Researcher: The starting design is a 64-residue minibinder: DFLRTILKKLIKNAEKLIEIFRDFGDENFEEAVELLGQEIEFSINFGLFDGDDDLEDVLDRIRR

Its target is a Crp-type helix-turn-helix transcription regulator from Carnobacteriaceae, possibly just one domain: MSKSIQLFDGMTDEQVQTILSKLPSRKYKKNHMLIFEDDPIEKIYIIKSGMLKVYRMYEGKELILGFVKKHEVLGEIELFSDGNALSSVEVIEDGEIYYLSQADFTTLLYENKALLKNIFRIYNQRFKALNRQIQNLTFHSVHTRVCRTLLDFIENSETSTDLIIQHTNQSTIASIIGATRESVSKTFKDLQDEKIIALESKKIRILNLSKLEAYANI

Predicted starting complex, target first:
Amino acid sequence: MSKSIQLFDGMTDEQVQTILSKLPSRKYKKNHMLIFEDDPIEKIYIIKSGMLKVYRMYEGKELILGFVKKHEVLGEIELFSDGNALSSVEVIEDGEIYYLSQADFTTLLYENKALLKNIFRIYNQRFKALNRQIQNLTFHSVHTRVCRTLLDFIENSETSTDLIIQHTNQSTIASIIGATRESVSKTFKDLQDEKIIALESKKIRILNLSKLEAYANI
Amino acid sequence: DFLRTILKKLIKNAEKLIEIFRDFGDENFEEAVELLGQEIEFSINFGLFDGDDDLEDVLDRIRR
Repeated sequence: MSKSIQLFDGMTDEQVQTILSKLPSRKYKKNHMLIFEDDPIEKIYIIKSGMLKVYRMYEGKELILGFVKKHEVLGEIELFSDGNALSSVEVIEDGEIYYLSQADFTTLLYENKALLKNIFRIYNQRFKALNRQIQNLTFHSVHTRVCRTLLDFIENSETSTDLIIQHTNQSTIASIIGATRESVSKTFKDLQDEKIIALESKKIRILNLSKLEAYANI
Repeated sequence: DFLRTILKKLIKNAEKLIEIFRDFGDENFEEAVELLGQEIEFSINFGLFDGDDDLEDVLDRIRR
């Protein structure tokens, strides 16, 4: 759950507002490409509102690396390396984004020790997420990967949910776990037949959390 | 493969920040850096990066 901007955690509201008031921002519509793979990365993006998909094309298929939402950041893992984007970023819900140049970010790091700690906390989060994705692809069946992904969606909910997953579909899950839509569809059918999940209009309801957890090997 | 490339880029980026800010950081920064080192070591020991000498070298540098 993120009540405040990750990058500025531990700073006062007045400090944060002072910084944000100096940053340019832009509004974006769904389907806008914020970053194309191989674009130079010269700034960090801070999400004021909306949601974005981070993905890469591999052998003609989309592999989703993650989603970025309100109060989260983009560009932090490329900014100080060779500077080119490793993935594409697409707006999937209308929103607004602040831009923070490399020079401004570096200045803020020298002025605020909290930022230095916070950027490394973000790196740790990114590392863990990518590691989990690699582990899933290396060691787990499609069936297990679907189950683990459904649990991840539940755990990453902002509030206590009623075991309901929204804003996703089977095609998106296939892209997350690196599988065909057909194999994911088969798994969903199996889980429905066992009454572990129910598909409702634009929602996935978890009917049996214990069995889902057992299939996810947790 | 490209996920491992992304992880290596993240680590290289983090290493540059550590190099720039090593003497500036406080205990909270040092703790965050140590936690990243632990994650890298776990990934190596779990076999996700078997035979990747570059990653072990980065880990050694981070822990100095």

How does the binder sit?

Modeller: Its first helix runs from the target's Ile134 and Leu130 past Tyr123 to the loop around Phe80. Its second helix lies alongside, and both touch the target's Phe120 and Phe127. Every structure and outcome here is a computed prediction, not a measurement.

Researcher: With that design as the incumbent, how would a binder carrying Ile18Met and Glu39Val fare?

Modeller: It is predicted to do worse, so neither swap stays. Ile18 rests on the target's Phe120, and Glu39 forms a salt bridge with its Lys128, which valine cannot do. The variant has no reliable pose, and either swap could be responsible.

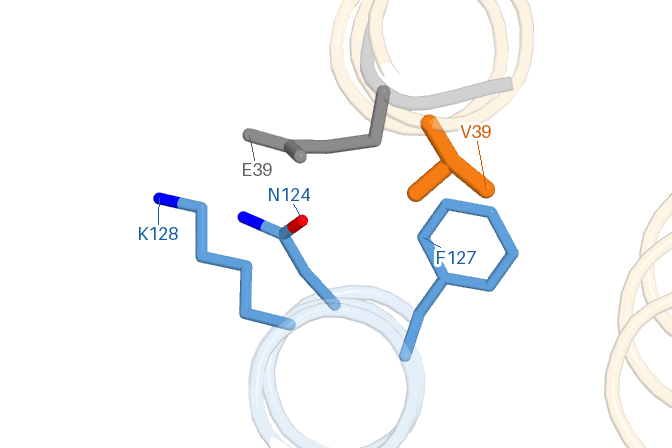
Glu39Val near the target's Phe127 and Lys128, with the old side chain gray, the new one orange and target residues blue. These views use one predicted model apiece and draw its polar contacts as dashes; some don't hold up in repeat predictions, and the text doesn't count them.

Researcher: Would Leu48Ile be preferred?

Modeller: No, predicted binding is about the same, and leucine stays. Both side chains touch the target's Ile134, and isoleucine also reaches Asn131. This loop position seems to accept either hydrophobic shape.

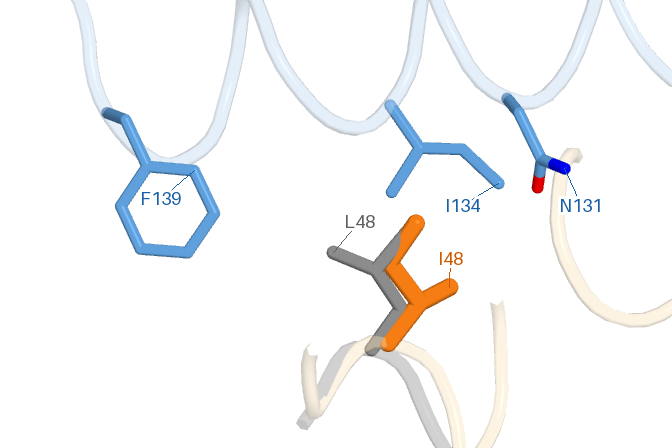
Leu48Ile beside the target's Asn131, Ile134 and Phe139.

Researcher: What do Leu17Ile and Ile40Arg do to the bound state?

Modeller: They are predicted to destabilise it and are dropped. Leu17 nestles among the target's Phe80, Phe120 and Tyr123, while Ile40 meets its Phe127. Altered branching or an added charge could disturb this aromatic surface, but no dependable pose emerges to show how.

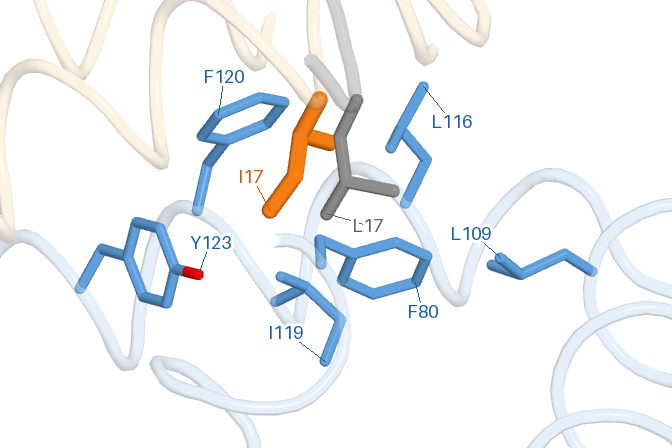
Leu17Ile among the target's Phe80, Phe120 and Tyr123.

Researcher: How would the binder fare with Lys16Ala and Phe49His?

Modeller: Worse, by prediction, so both are discarded. Lys16 lies against the target's Phe80, and alanine offers less surface there. Phe49 has no lasting target contact but might support the binder's fold. The variant's placement is too uncertain to tell.

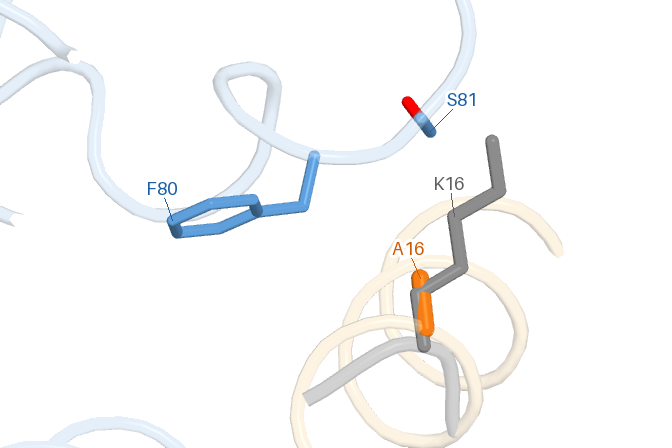
Lys16Ala next to the target's Phe80 and Ser81.

Researcher: Would Lys16Thr with Leu36Gln be preferred?

Modeller: No, the incumbent is expected to bind better and stays. Threonine shortens the side chain facing the target's Phe80, and glutamine puts a polar group where Leu36 meets its Phe120 and Phe127. Either might hurt, and again the pose is unresolved.

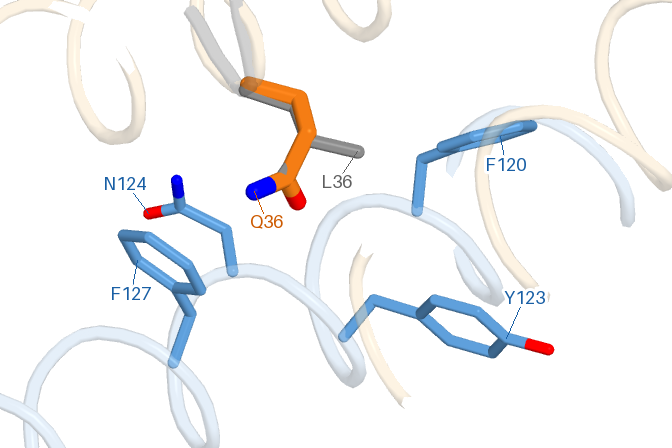
Leu36Gln near the target's Phe120 and Phe127.

Researcher: How do Ile40Glu and Phe46Tyr affect the complex?

Modeller: They are predicted to weaken it, leaving no trustworthy pose, and are set aside. Phe46 touches the target's Gln135 and Phe139. Ile40 has now given way to either charge in losing pairs, hinting that the target's Phe127 prefers a hydrophobic neighbour.

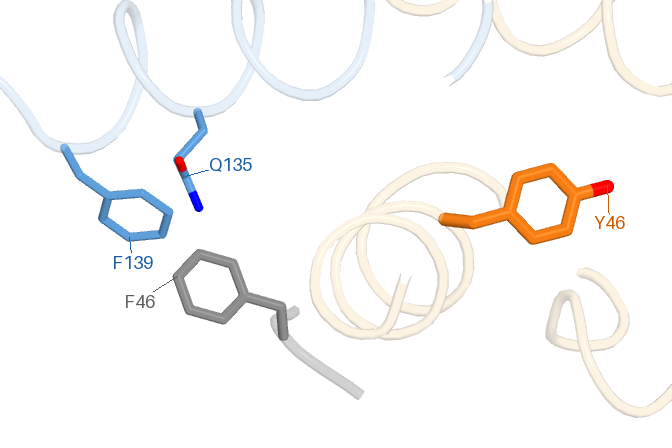
Phe46Tyr, overlaid on the earlier design's pose, by the target's Gln135 and Phe139.

Researcher: Suppose the binder carries Ala14Pro and Asp26His.

Modeller: Predicted binding is worse, so the incumbent stands. Ala14 sits against the target's Phe120 and Tyr123, and Asp26 by its Lys113. Proline tends to break helices, making it the likelier cause, though the swaps are not separated and the variant cannot be placed reliably.

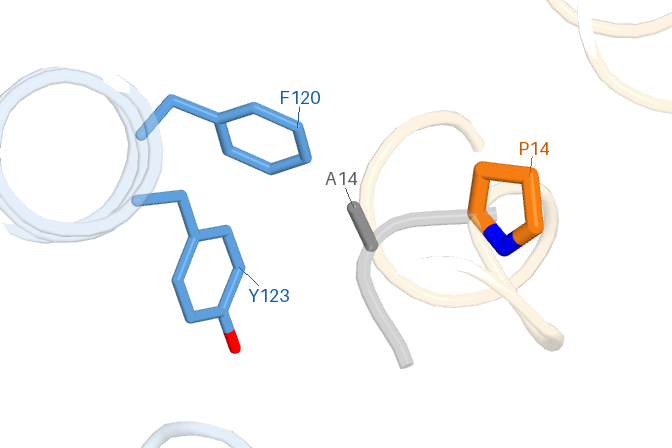
Ala14Pro, overlaid on the earlier design's pose, facing the target's Phe120 and Tyr123.

Researcher: Would Lys16Tyr with Phe46Tyr be preferred?

Modeller: Yes, it is predicted to bind better and becomes the incumbent. Tyr16 keeps the contact with the target's Phe80, perhaps covering it better than lysine, alanine or threonine can. Tyr46 still meets the target's Gln135 and Phe139. Neither swap earns sole credit, but Tyr46 can evidently be tolerated, which points to Ile40Glu in the earlier loss.

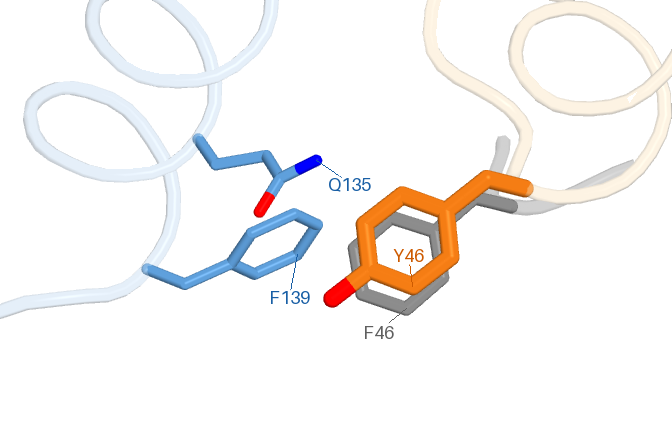
Phe46Tyr beside the target's Gln135 and Phe139.

Researcher: What is the effect of Ile6Ser?

Modeller: The modelled complex is less stable, so isoleucine stays. Ile6 touches the target's Ile77, Leu86 and Leu130, whereas serine reaches only Leu130. A small polar side chain probably leaves this hydrophobic pocket underfilled.

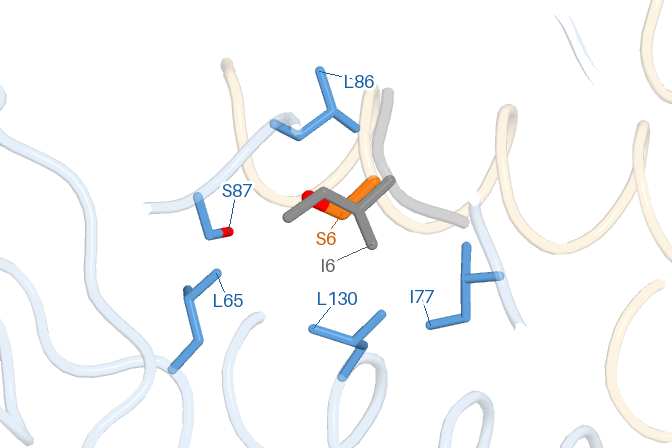
Ile6Ser among the target's Ile77, Leu86 and Leu130.

Researcher: How would Asn13Ser with Ala32Glu compare?

Modeller: It is expected to bind better, and both swaps carry forward. Asn13 hydrogen-bonds to the target's backbone at Glu76, Ile77, Phe80 and Ser81. Serine keeps the Ile77 bond and still touches Phe80. Ala32 only grazes the target, but glutamate rests on its Phe120, forms a salt bridge with Arg121 and hydrogen-bonds to Asn124. That plausibly explains the gain, though neither swap appears alone.

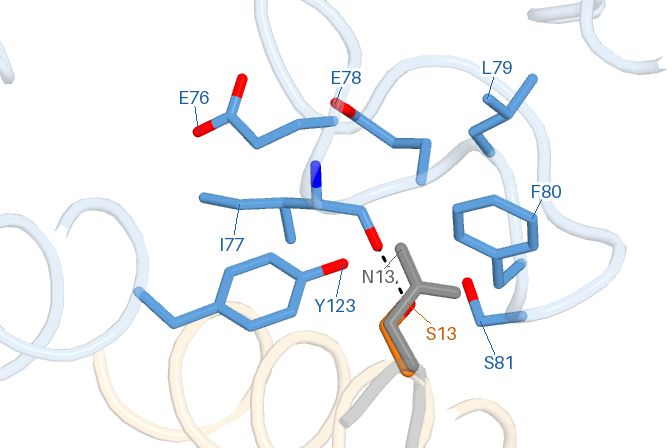
Asn13Ser against the target's loop from Glu76 to Ser81.

Researcher: Would Asp26Glu with Glu32Tyr be preferred?

Modeller: No, predicted binding is far worse, and both are dropped. Glu26 gains a salt bridge to the target's Lys113. Tyr32 hydrogen-bonds to the target's Arg121 but gives up that salt bridge and retains only a backbone hydrogen bond to Asn124. Losing the negative charge at position 32 may outweigh the new pairing.

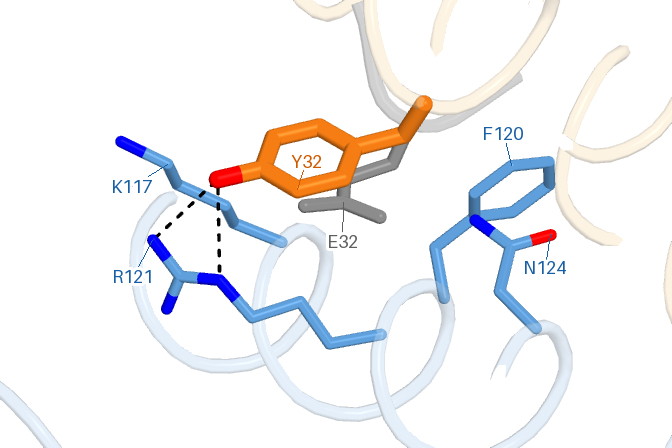
Glu32Tyr near the target's Lys117, Phe120, Arg121 and Asn124.

Researcher: What does Glu15Leu do to the bound state?

Modeller: It is predicted to stabilise it, and joins the incumbent. Neither residue makes a persistent contact with the target, so the contacts do not explain the gain. Leucine might help the binder's own packing.

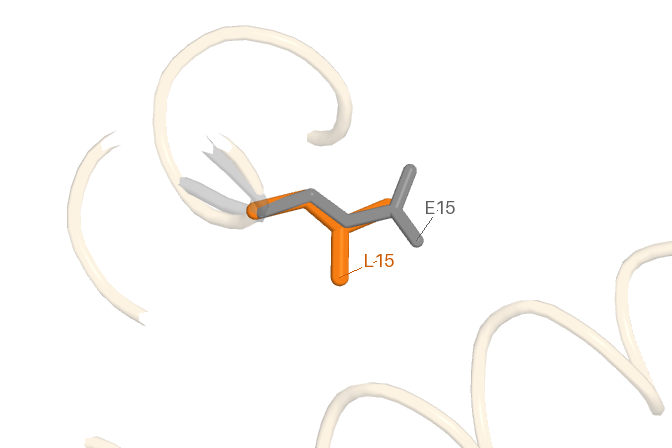
Glu15Leu, with no target residue close enough to draw.

Researcher: How would the binder fare with Ile6Val and Leu35Glu?

Modeller: Far worse, by prediction, so neither is kept. Valine holds the target's Leu86 and Leu130 but loses Leu65 and Ile77, echoing serine's shortfall. Leu35 only brushes the target's Asn124, while glutamate contacts it and forms a salt bridge with Lys128. That new pairing does not rescue the variant.

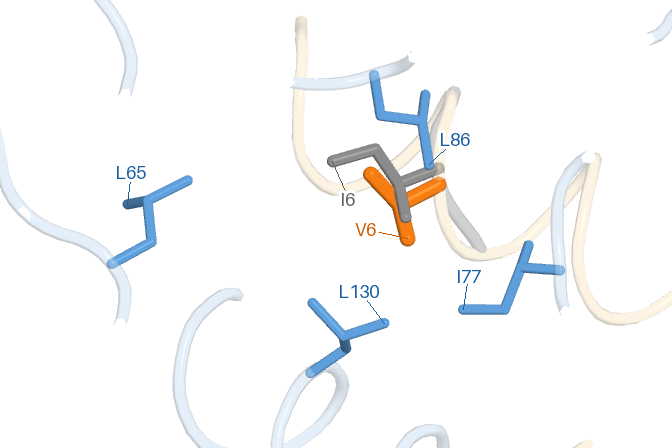
Ile6Val among the target's Leu65, Ile77, Leu86 and Leu130.

Researcher: Would Leu35Glu with Leu48Arg be preferred?

Modeller: No, its predicted binding is far worse, and the incumbent holds. Glu35 again pairs with the target's Lys128. Leu48 now lies against the target's Asn131, Gln135 and Phe139, and arginine loses them all, while the binder's Ile6 slips off the target's Leu86 and Leu130. Glu35 features in both losses, so it is suspect too, though never isolated.

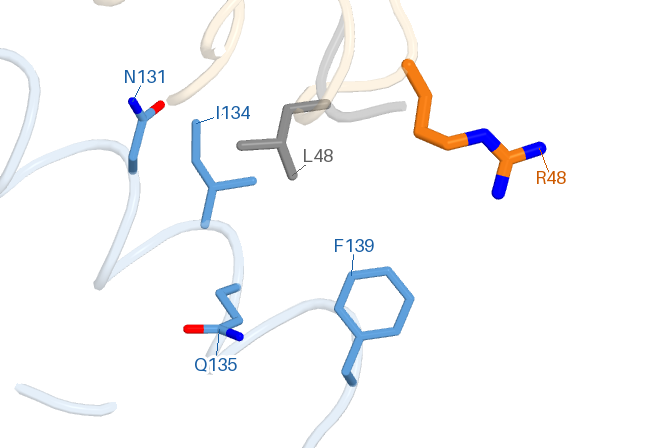
Leu48Arg near the target's Asn131, Ile134, Gln135 and Phe139.

Researcher: How do Phe42Asn and Leu55Met affect the complex?

Modeller: They are predicted to stabilise it, and both are kept. Phe42 only skims the target's Gln135, and asparagine makes no lasting contact. Position 55, in the binder's third helix, has no regular target contact either way. The binder's Leu48 shifts back onto the target's Ile134, but the contacts offer no clear explanation.

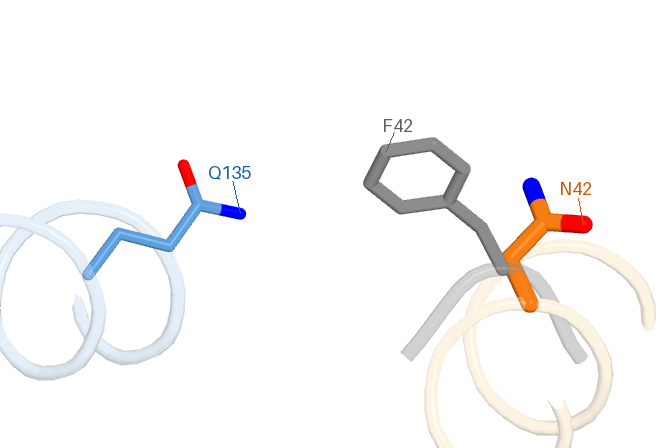
Phe42Asn near the target's Gln135.

Researcher: Which design comes out best overall?

Modeller: The incumbent from that round, carrying Asn13Ser, Glu15Leu, Lys16Tyr, Ala32Glu, Phe42Asn, Phe46Tyr and Leu55Met. It is predicted to bind far better than the start, with a confidently modelled interface. Its sequence is: DFLRTILKKLIKSALYLIEIFRDFGDENFEEEVELLGQEIENSINYGLFDGDDDMEDVLDRIRR

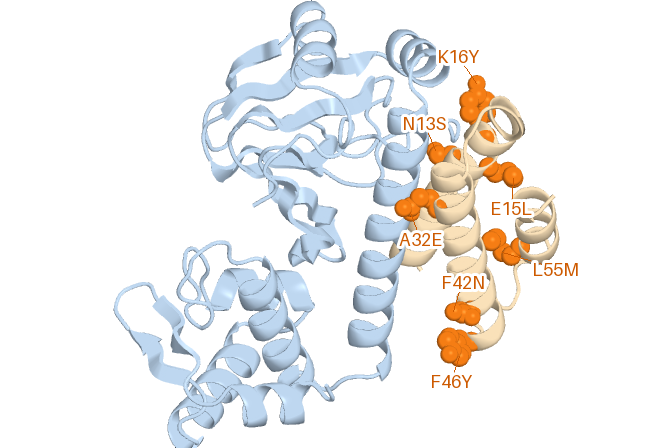
The final complex, with the target pale blue, the binder pale orange and side chains that differ from the start as orange spheres.

Researcher: What does this target want from a binder?

Modeller: The predictions favor a hydrophobic core, with the binder's Ile6 filling the pocket at the target's Ile77, Leu86 and Leu130, and its Leu10, Ala14, Leu17, Leu36 and Ile40 covering the surface formed by the target's Phe120, Tyr123 and Phe127. Around that core, they favor serine at 13 bonding to the target's loop backbone, tyrosine at 16 against its Phe80, glutamate at 32 facing its Arg121, and leucine or isoleucine at 48 near its Ile134.

They disfavor shrinking position 6. On the weaker evidence of paired swaps, they also disfavor proline at 14, short side chains at 16, tyrosine at 32, glutamate at 35, glutamine at 36 and charge at 40 or 48. An added salt bridge does not guarantee better predicted binding, and residues away from the interface can matter too.